The target was a STAS/SEC14 domain-containing protein from Pontibacter. The site considered here was a largely helical surface of both aliphatic and polar side chains, and the binder was an antibody Fv.

Target sequence: MIIENPVLRLDYNPATDVLHVEWPDVKEYTVAEAEYAIESIVSTLRLYDIKYLLADTRKGVVEIPQERYKTIITNFAVSLVATRVRKLARVVPDLSLRAQAIQEVKQETQLKVEIQTFMNVEEATQWLTA

Starting Fv: VH: EVQLVQSGAEVKKPGESLKISCKGSGYSFDGVFIGWVRQMPGKGLEWMGMIYLSISITYYSEKFKVQVTISADKSISTAYLQWSSLKASDTAMYYCARAYLFEGLKLEYWGQGTLVTVSS VL: DIVMTQTPLSLSVTPGQPASISCRSSQSLVQGNGKNALHWYLQKPGQSPQLLIYEASNRASGVPDRFSGSGSGTDFTLKISRVEAEDVGVYYCMQMFLGSSTFGQGTKVEIK

Predicted structure:
Amino acid sequence: MIIENPVLRLDYNPATDVLHVEWPDVKEYTVAEAEYAIESIVSTLRLYDIKYLLADTRKGVVEIPQERYKTIITNFAVSLVATRVRKLARVVPDLSLRAQAIQEVKQETQLKVEIQTFMNVEEATQWLTA
Amino acid sequence: EVQLVQSGAEVKKPGESLKISCKGSGYSFDGVFIGWVRQMPGKGLEWMGMIYLSISITYYSEKFKVQVTISADKSISTAYLQWSSLKASDTAMYYCARAYLFEGLKLEYWGQGTLVTVSS
Amino acid sequence: DIVMTQTPLSLSVTPGQPASISCRSSQSLVQGNGKNALHWYLQKPGQSPQLLIYEASNRASGVPDRFSGSGSGTDFTLKISRVEAEDVGVYYCMQMFLGSSTFGQGTKVEIK
């Protein structure tokens, strides 16, 4: 089920309880766009009581300065605590991409969410639903 | 350097609305929460909830989840605690406090308190 | 919700003698980074609360070294090695996770 959104592709599968979030190929988000994206994901997770989140960043070559990236993922991690998400699968073109920043924020936010990183959607979906 | 200044004491009647404020200074908003604590006369401290200033996400204790609204206006560094319909049992001292995510969410900085009195 | 239980609820201490306050949580307070999400506060008469100990064992800035915190997991202790007149007030333990936070009932400390 495609959920209309101007900044992200949101595809919810009620049969597996997986929300597939696909980040577009953008060089730079504004602060307002990043906030809107987070709010959109969080409101969707709450509305459907979603437990499995797939964040697909393969198209996004994100050239965001490390400081700003860490702020964005911190805000996202904090927002996830306000949902019932149990598992988050990251799908990336390179397993090392932003790995240190993710680990730091995961530690600092005390997320109860299990997080794993994959290079393809099929493996990510299989892990989310196992 | 970090300071939290709360709005003044309030005397209200049951059924009235109220919004009290906590204005902060001396810090950036990155990683910052403003929390609210109730202390009824002669009683201990009760955690009410907090707001993450960066994106205005709120966390409520279960007891207060439907009784109050926590909000913020980050353009003026101010957090709010609001009732739509006060009860006499809302008579208490209300403190705000600042927590910082990257320092263990400890409440190192506190406002001076706002006394709210609700009586007919 | 995590329940925080303090013992005793009231403590009367001769000046210069030690005092010990226990705090127990209904579940482990160990965080992903290995630190305990447990803090201690003092509210002196007529004042706002003030931070004494954070993350179970670290003294906050300006807190005398006669205050110490210990423990991990579910059992925590605040100790005052030599109680002074200025230490009178109510002591609270608090668990502080993102999304879940609770004060203990408080322990009133008085001088005999």
């Amino acid at each position: 089920m495609i959920i209309e959104n101007p900044v992200l592709r949101l595809d919810y599968n009620p049969a597996t309880d997986v929300l597939h979030v696909e980040w577009p190929d953008v060089k730079e988000y504004t602060v307002a766009e990043a906030e809107y994206a987070i709010e959109s994901i969080v409101s969707t997770l709450r509305l459907y009581d979603i437990k499995y989140l797939l964040a697909d960043t393969r198209k996004g070559v994100v050239e965001i300065p490390q400081e700003r990236y860490k702020t964005i993922i911190t805000n996202f991690a904090v927002s996830l605590v306000a949902t019932r998400v149990r598992k988050l699968a990251r799908v990336v073109p390179d397993l090392s991409l932003r790995a240190q920043a993710i680990q730091e924020v995961k530690q600092e936010t005390q997320l109860k969410v299990e997080i794993q990183t994959f290079m393809n959607v099929e493996e990510a979906t299989q892990w989310l639903t196992a | 350097e970090v300071q939290l200044v709360q709005s003044g004491a309030e005397v209200k009647k049951p059924g009235e609305s109220l919004k009290i404020s906590c204005k902060g200074s001396g810090y950036s908003f990155d990683g910052v929460f403003i929390g609210w604590v109730r202390q009824m006369p002669g009683k201990g401290l009760e955690w009410m909830g907090m707001i993450y200033l960066s994106i205005s996400i709120t966390y409520y204790s279960e007891k207060f989840k439907v009784q109050v609204t926590i909000s913020a206006d980050k353009s003026i560094s101010t957090a709010y605690l609001q009732w739509s319909s006060l009860k006499a049992s809302d008579t208490a001292m209300y403190y705000c406090a600042r927590a910082y995510l990257f320092e263990g969410l400890k409440l190192e900085y506190w406002g001076q308190g706002t006394l709210v009195t609700v009586s007919s | 919700d995590i329940v925080m239980t303090q013992t005793p609820l009231s403590l009367s201490v001769t000046p210069g003698q030690p005092a010990s306050i226990s705090c127990r949580s209904s579940q482990s307070l160990v965080q992903g980074n290995g630190k305990n999400a447990l803090h201690w506060y003092l509210q002196k008469p007529g004042q706002s609360p003030q931070l004494l100990i954070y993350e179970a064992s670290n003294r906050a800035s300006g807190v005398p070294d006669r205050f110490s915190g210990s423990g991990s997991g579910t059992d925590f202790t605040l100790k005052i090695s030599r109680v002074e007149a200025e230490d009178v007030g109510v002591y609270y333990c608090m668990q502080m996770f993102l999304g879940s936070s609770t004060f203990g009932q408080g322990t009133k400390v008085e001088i005999k």

On the target, the site comprised Glu35, Ile38, Thr71, Thr74, Asn75, Val78, Ser79, Val81, Ala82, Glu108 and Thr109 in helices, and Gln110 in a loop. Antibody residues are marked heavy or light and numbered sequentially along each chain. All structures and outcomes reflect how a predictive model saw the interface, and none was measured in the laboratory. Each step was made from, and compared with, the best design up to that point, termed the parent sequence.

The first step, heavy Y52Q in CDR-H2, was a predicted loss for binding. Neither the starting Fv nor the variant could be placed reliably on the target, so no contact could be cited to explain why glutamine served less well than the aromatic ring. Tyrosine was retained.

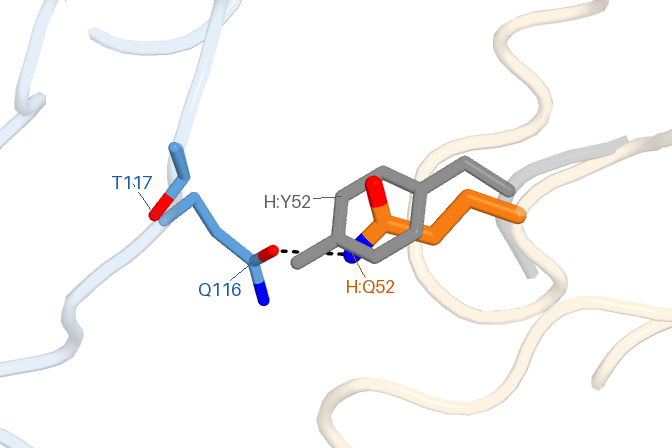
Heavy Y52Q, with the earlier binder laid onto the new pose, showing the old side chain in gray, the new one in orange, and target Gln116 and Thr117 in blue. Only one of the repeated predictions is pictured each time, with dashes for its possible hydrogen bonds; the description keeps to bonds found in a majority of the models.

The light S100D variant, modelled in complex with the target, was seemingly a stronger binder. The Fv now adopted a credible pose, although the new aspartate in CDR-L3 made no consistent contact with the target. Its effect may have been indirect, perhaps through the conformation of the loop. This variant became the parent sequence.

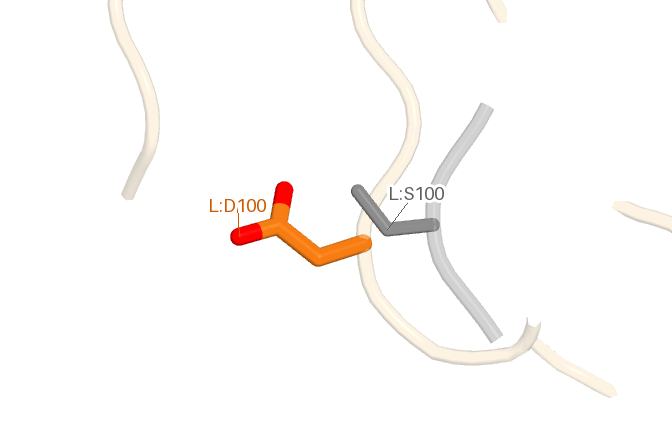
Light S100D, with no target residue near enough to be drawn.

Heavy L105M, in CDR-H3, was judged inconsequential for predicted binding. The leucine had only grazed target Gln110, and methionine found no lasting partner, while elsewhere heavy Ile55 came to rest against target Glu35. This peripheral position apparently tolerated a flexible hydrophobic residue of similar size, but the mutation was not carried forward.

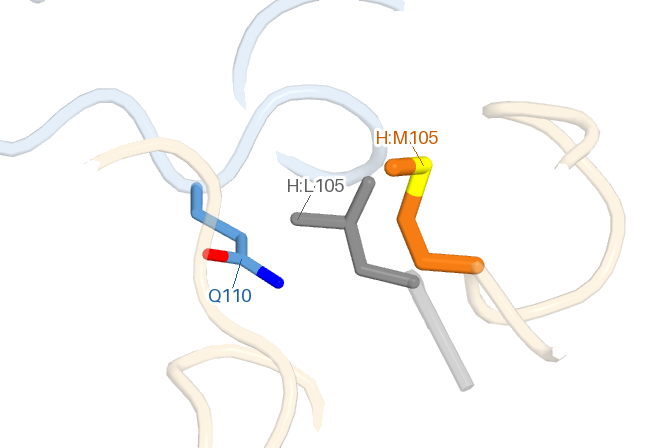
Heavy L105M beside target Gln110.

Computed affinity following heavy L105H turned out much lower. Where the parent's leucine had brushed target Gln110, the histidine variant had no dependable pose at all. So marginal a contact could hardly account for the loss, and the rigid, polar imidazole may instead have disturbed CDR-H3. The mutation was discarded.

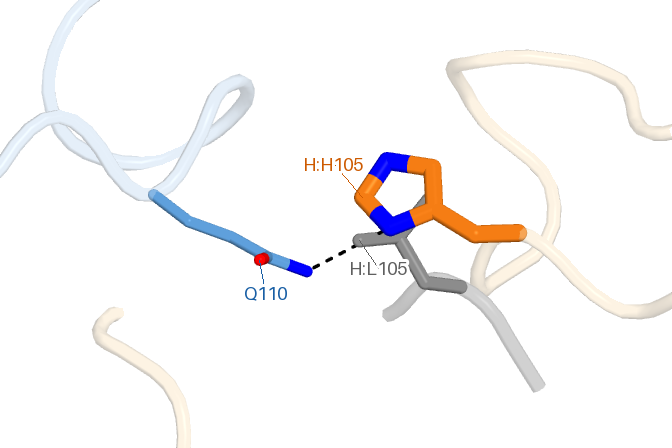
Heavy L105H beside target Gln110.

Heavy L105F was a loss for modelled binding, and the placement of the Fv again became uncertain. Phenylalanine preserved hydrophobicity and cost less than histidine, yet did not match leucine or methionine. Together these variants suggested that the position suited a nonpolar side chain without a ring. The parent sequence kept its leucine.

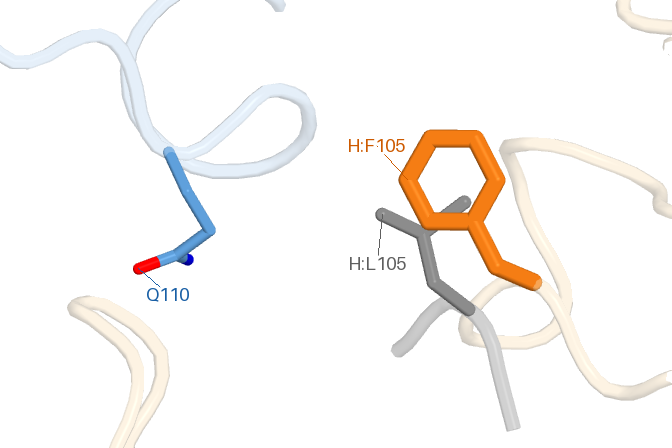
Heavy L105F beside target Gln110.

The variant combining heavy Y59F and light L98V appeared in the model to be a stronger binder. In CDR-H2, heavy Tyr59 had lain against target Val78 and Val81 and formed a hydrogen bond with the Val78 backbone. Phenylalanine gave up that bond, kept both valines and also reached target Ala82. In CDR-L3, light Leu98 had touched the same two valines, whereas the shorter Val98 met only Val81. Both new residues were chemically suited to this nonpolar patch, but the step could not apportion credit between them. Both entered the parent sequence.

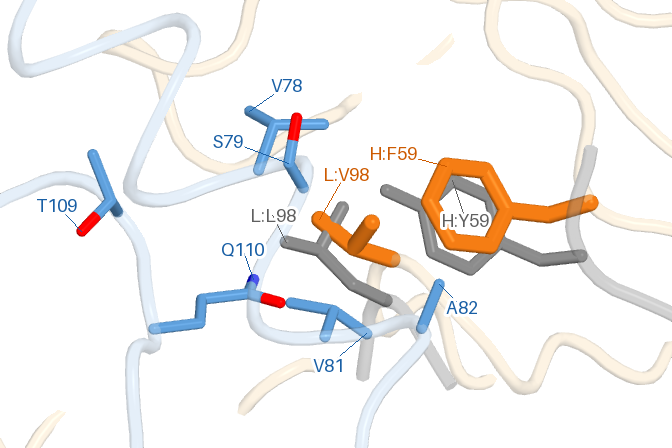
Heavy Y59F and light L98V with target Val78, Ser79, Val81, Ala82, Thr109 and Gln110.

For heavy L107F, the computed verdict was beneficial. Neither leucine nor phenylalanine at this CDR-H3 position engaged the target consistently, and the contact between heavy Ile57 and target Ser79 was lost, so the contacts did not explain the gain. The larger ring may have supported the loop from within the antibody. The mutation was carried forward.

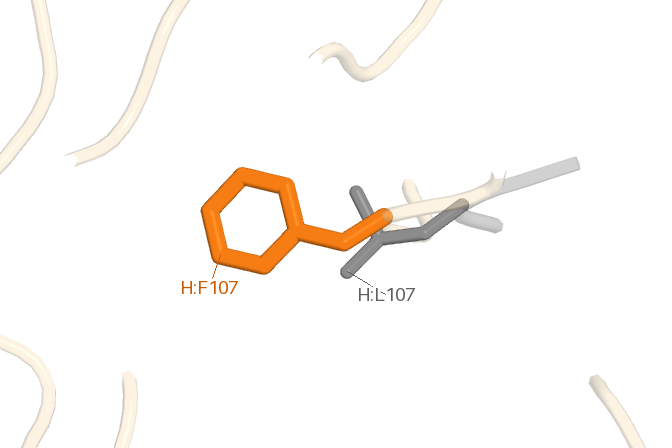
Heavy L107F, with no target residue close enough to be shown.

Predicted affinity following heavy D30L was essentially unchanged. The CDR-H1 aspartate had scarcely reached target Thr71, whereas leucine settled against both Thr71 and Thr74, and heavy Ile57 regained target Ser79. Additional contact at this edge of the site thus brought no evident advantage, and the aspartate stayed.

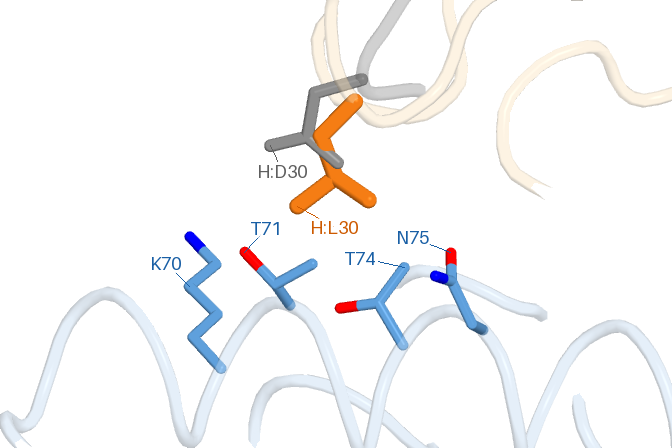
Heavy D30L with target Lys70, Thr71, Thr74 and Asn75.

Heavy F59Y, which restored the earlier tyrosine, was a predicted loss for binding. The ring still covered target Val78, Val81 and Ala82, and the hydrogen bond to the Val78 backbone returned. That bond presumably failed to repay the cost of removing a hydroxyl from water and placing it on a nonpolar surface. This step isolated one half of the earlier double mutation and supported phenylalanine in its own right, so heavy Phe59 remained.

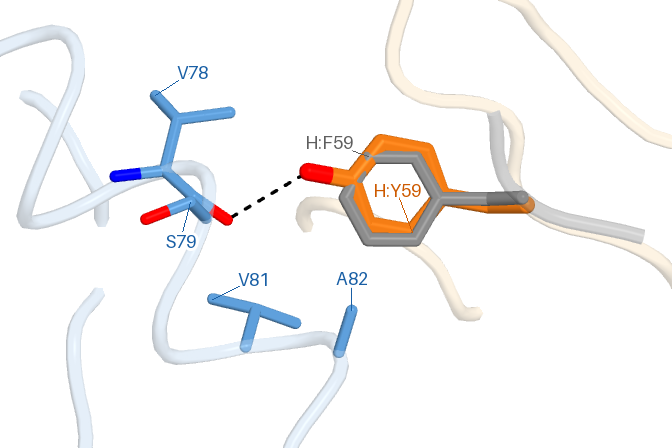
Heavy F59Y with target Val78, Ser79, Val81 and Ala82.

Modelled with the target, the variant carrying heavy F33I and heavy Y52F seemed a far weaker binder. In the parent sequence, heavy Phe33 of CDR-H1 lay against target Val78, while heavy Tyr52 contacted target Asn75 and Val78 and hydrogen-bonded to Asn75. With one ring replaced and the other stripped of its hydroxyl, the Fv could no longer be positioned with confidence. Either mutation, or both, could have been responsible, and neither was kept.

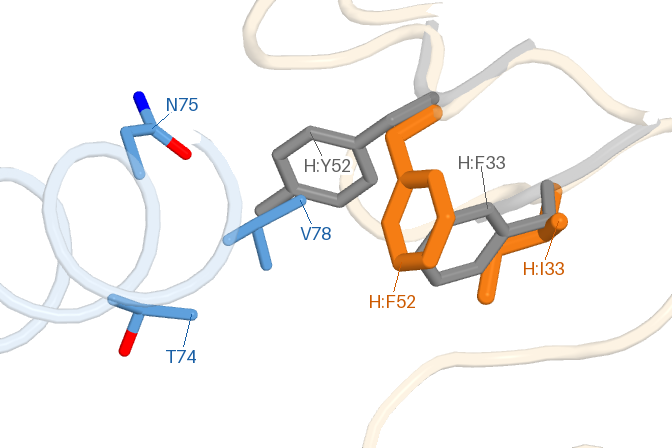
Heavy F33I and Y52F, with the variant laid onto the earlier design's pose, beside target Thr74, Asn75 and Val78.

Heavy I55Q, in CDR-H2, was assessed as detrimental to predicted binding. Isoleucine had rested against target Glu35 and Asn75, and glutamine retained only Asn75. A new contact between heavy Asp30 and target Thr71 did not compensate. Although both target neighbours of the isoleucine were polar, their carbon atoms probably offered a surface better fitted by a branched hydrophobic residue. The parent sequence was unchanged.

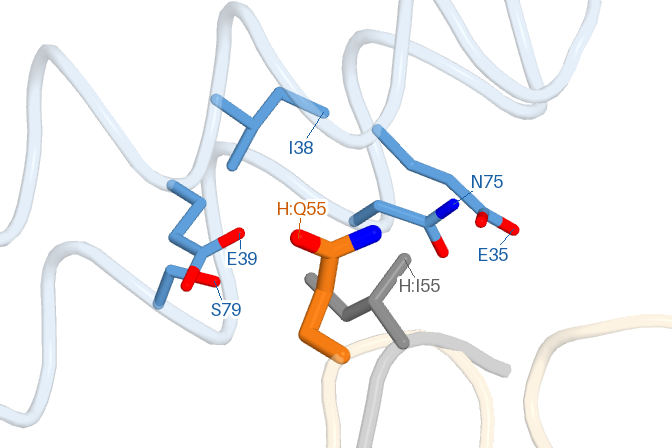
Heavy I55Q with target Glu35, Ile38, Glu39, Asn75 and Ser79.

Expected affinity following light N33Q together with light V98W turned out much lower. In CDR-L1, a faint contact with target Gln110 gave way to a similarly faint one with target Gln107. Light Val98 by now touched target Val81 and Thr109, and tryptophan kept both while adding target Val78 and a hydrogen bond to the Thr109 backbone. These richer contacts did not explain the loss. The bulky indole may have strained the fit, but its effect could not be separated from that of the glutamine, and both mutations were dropped.

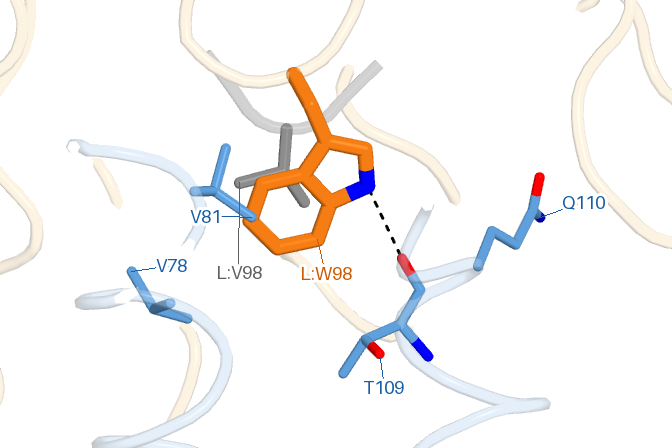
Light V98W with target Val78, Val81, Thr109 and Gln110.

Light N33T was predicted to be binding-neutral. Threonine leaned on target Gln107 in place of the asparagine's glancing contact with Gln110, and heavy Ile57 again met target Ser79. Either small polar residue appeared acceptable here, and the parent sequence kept asparagine.

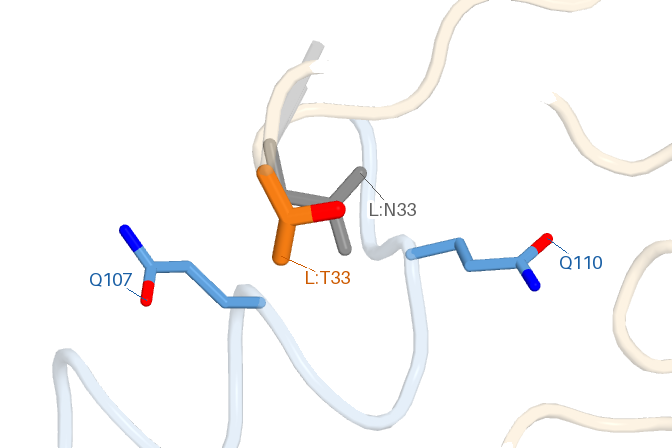
Light N33T with target Gln107 and Gln110.

The heavy Y52L variant was, as modelled, seemingly a much weaker binder. Leucine could reproduce neither the tyrosine's hydrogen bond to target Asn75 nor the flat surface it presented to Asn75 and Val78, and no reliable pose remained. Taken with the earlier glutamine variant, this suggested that neither hydrophobicity nor polarity alone was sufficient. Tyrosine was again retained.

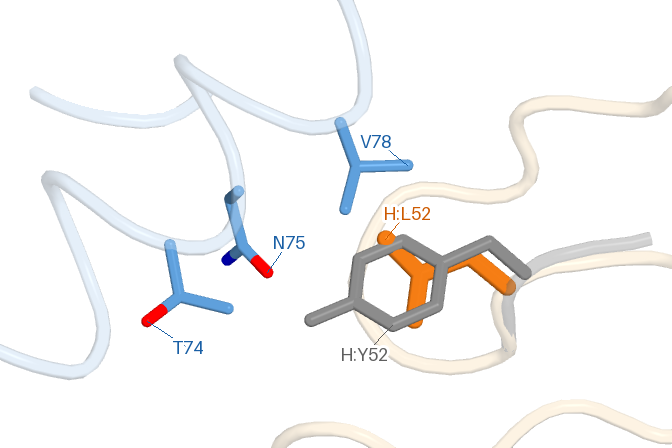
Heavy Y52L with target Thr74, Asn75 and Val78.

Heavy F33M was judged detrimental in the prediction. The phenylalanine ring had sat against target Val78, which methionine only skimmed. New contacts of heavy Leu105 with target Gln110 and of light Phe97 with target Lys112 did not offset the change. A broad, rigid ring probably covered the valine better than a flexible chain could, and the mutation was not adopted.

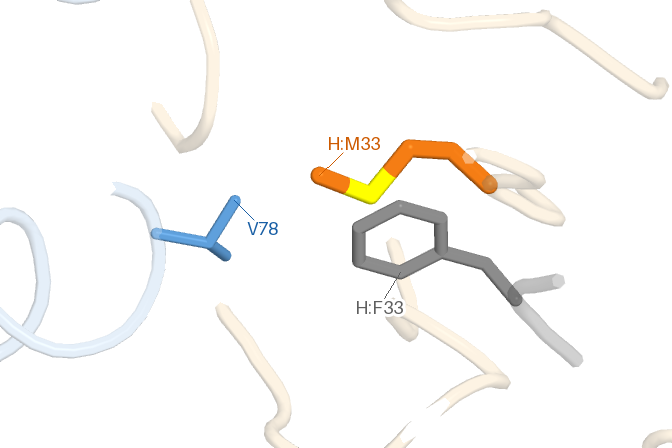
Heavy F33M beside target Val78.

The best design of the series was therefore the one carrying heavy Y59F and L107F with light L98V and S100D. It ranked far above the starting Fv in predicted binding, although its interface was modelled with only moderate confidence.

Final Fv: VH: EVQLVQSGAEVKKPGESLKISCKGSGYSFDGVFIGWVRQMPGKGLEWMGMIYLSISITFYSEKFKVQVTISADKSISTAYLQWSSLKASDTAMYYCARAYLFEGLKFEYWGQGTLVTVSS VL: DIVMTQTPLSLSVTPGQPASISCRSSQSLVQGNGKNALHWYLQKPGQSPQLLIYEASNRASGVPDRFSGSGSGTDFTLKISRVEAEDVGVYYCMQMFVGDSTFGQGTKVEIK

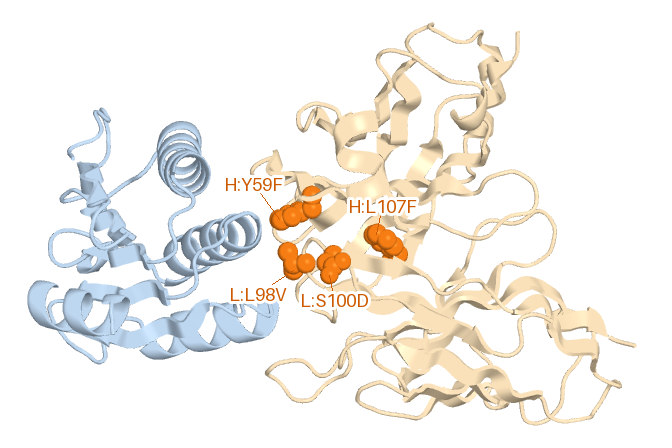
The whole final complex, with the target in pale blue, the binder in pale orange, and side chains that differ from the start as orange spheres.

Overall, the predictions favored a binder that covered target Val78, Val81 and Ala82 with nonpolar side chains. Phenylalanine was preferred at heavy 33 and heavy 59, and a compact valine at light 98 spanned target Val81 and Thr109, although its contribution was never isolated. Beside this patch, target Asn75 was best met by heavy Tyr52, which supplied both a ring and a hydrogen bond, and by the hydrophobic heavy Ile55. Other modelled contacts went untested: heavy Ser54 hydrogen-bonded to target Asn75, framework heavy Lys74 formed a salt bridge with target Glu35, heavy Leu101 and Phe102 together covered target Thr74, Glu108 and Thr109, and light Gln31 and the backbone of light Gly32 held target Gln110.

Where direct contact was slight or absent, the predictions favored aspartate at light 100, phenylalanine at heavy 107, and leucine or methionine at heavy 105. They argued against removing the rings at heavy 33 and 52, adding a hydroxyl at heavy 59, placing glutamine at heavy 55 or a ring at heavy 105, and pairing light Trp98 with light Gln33. An extra contact or hydrogen bond was not in itself a sign of better predicted binding to this target.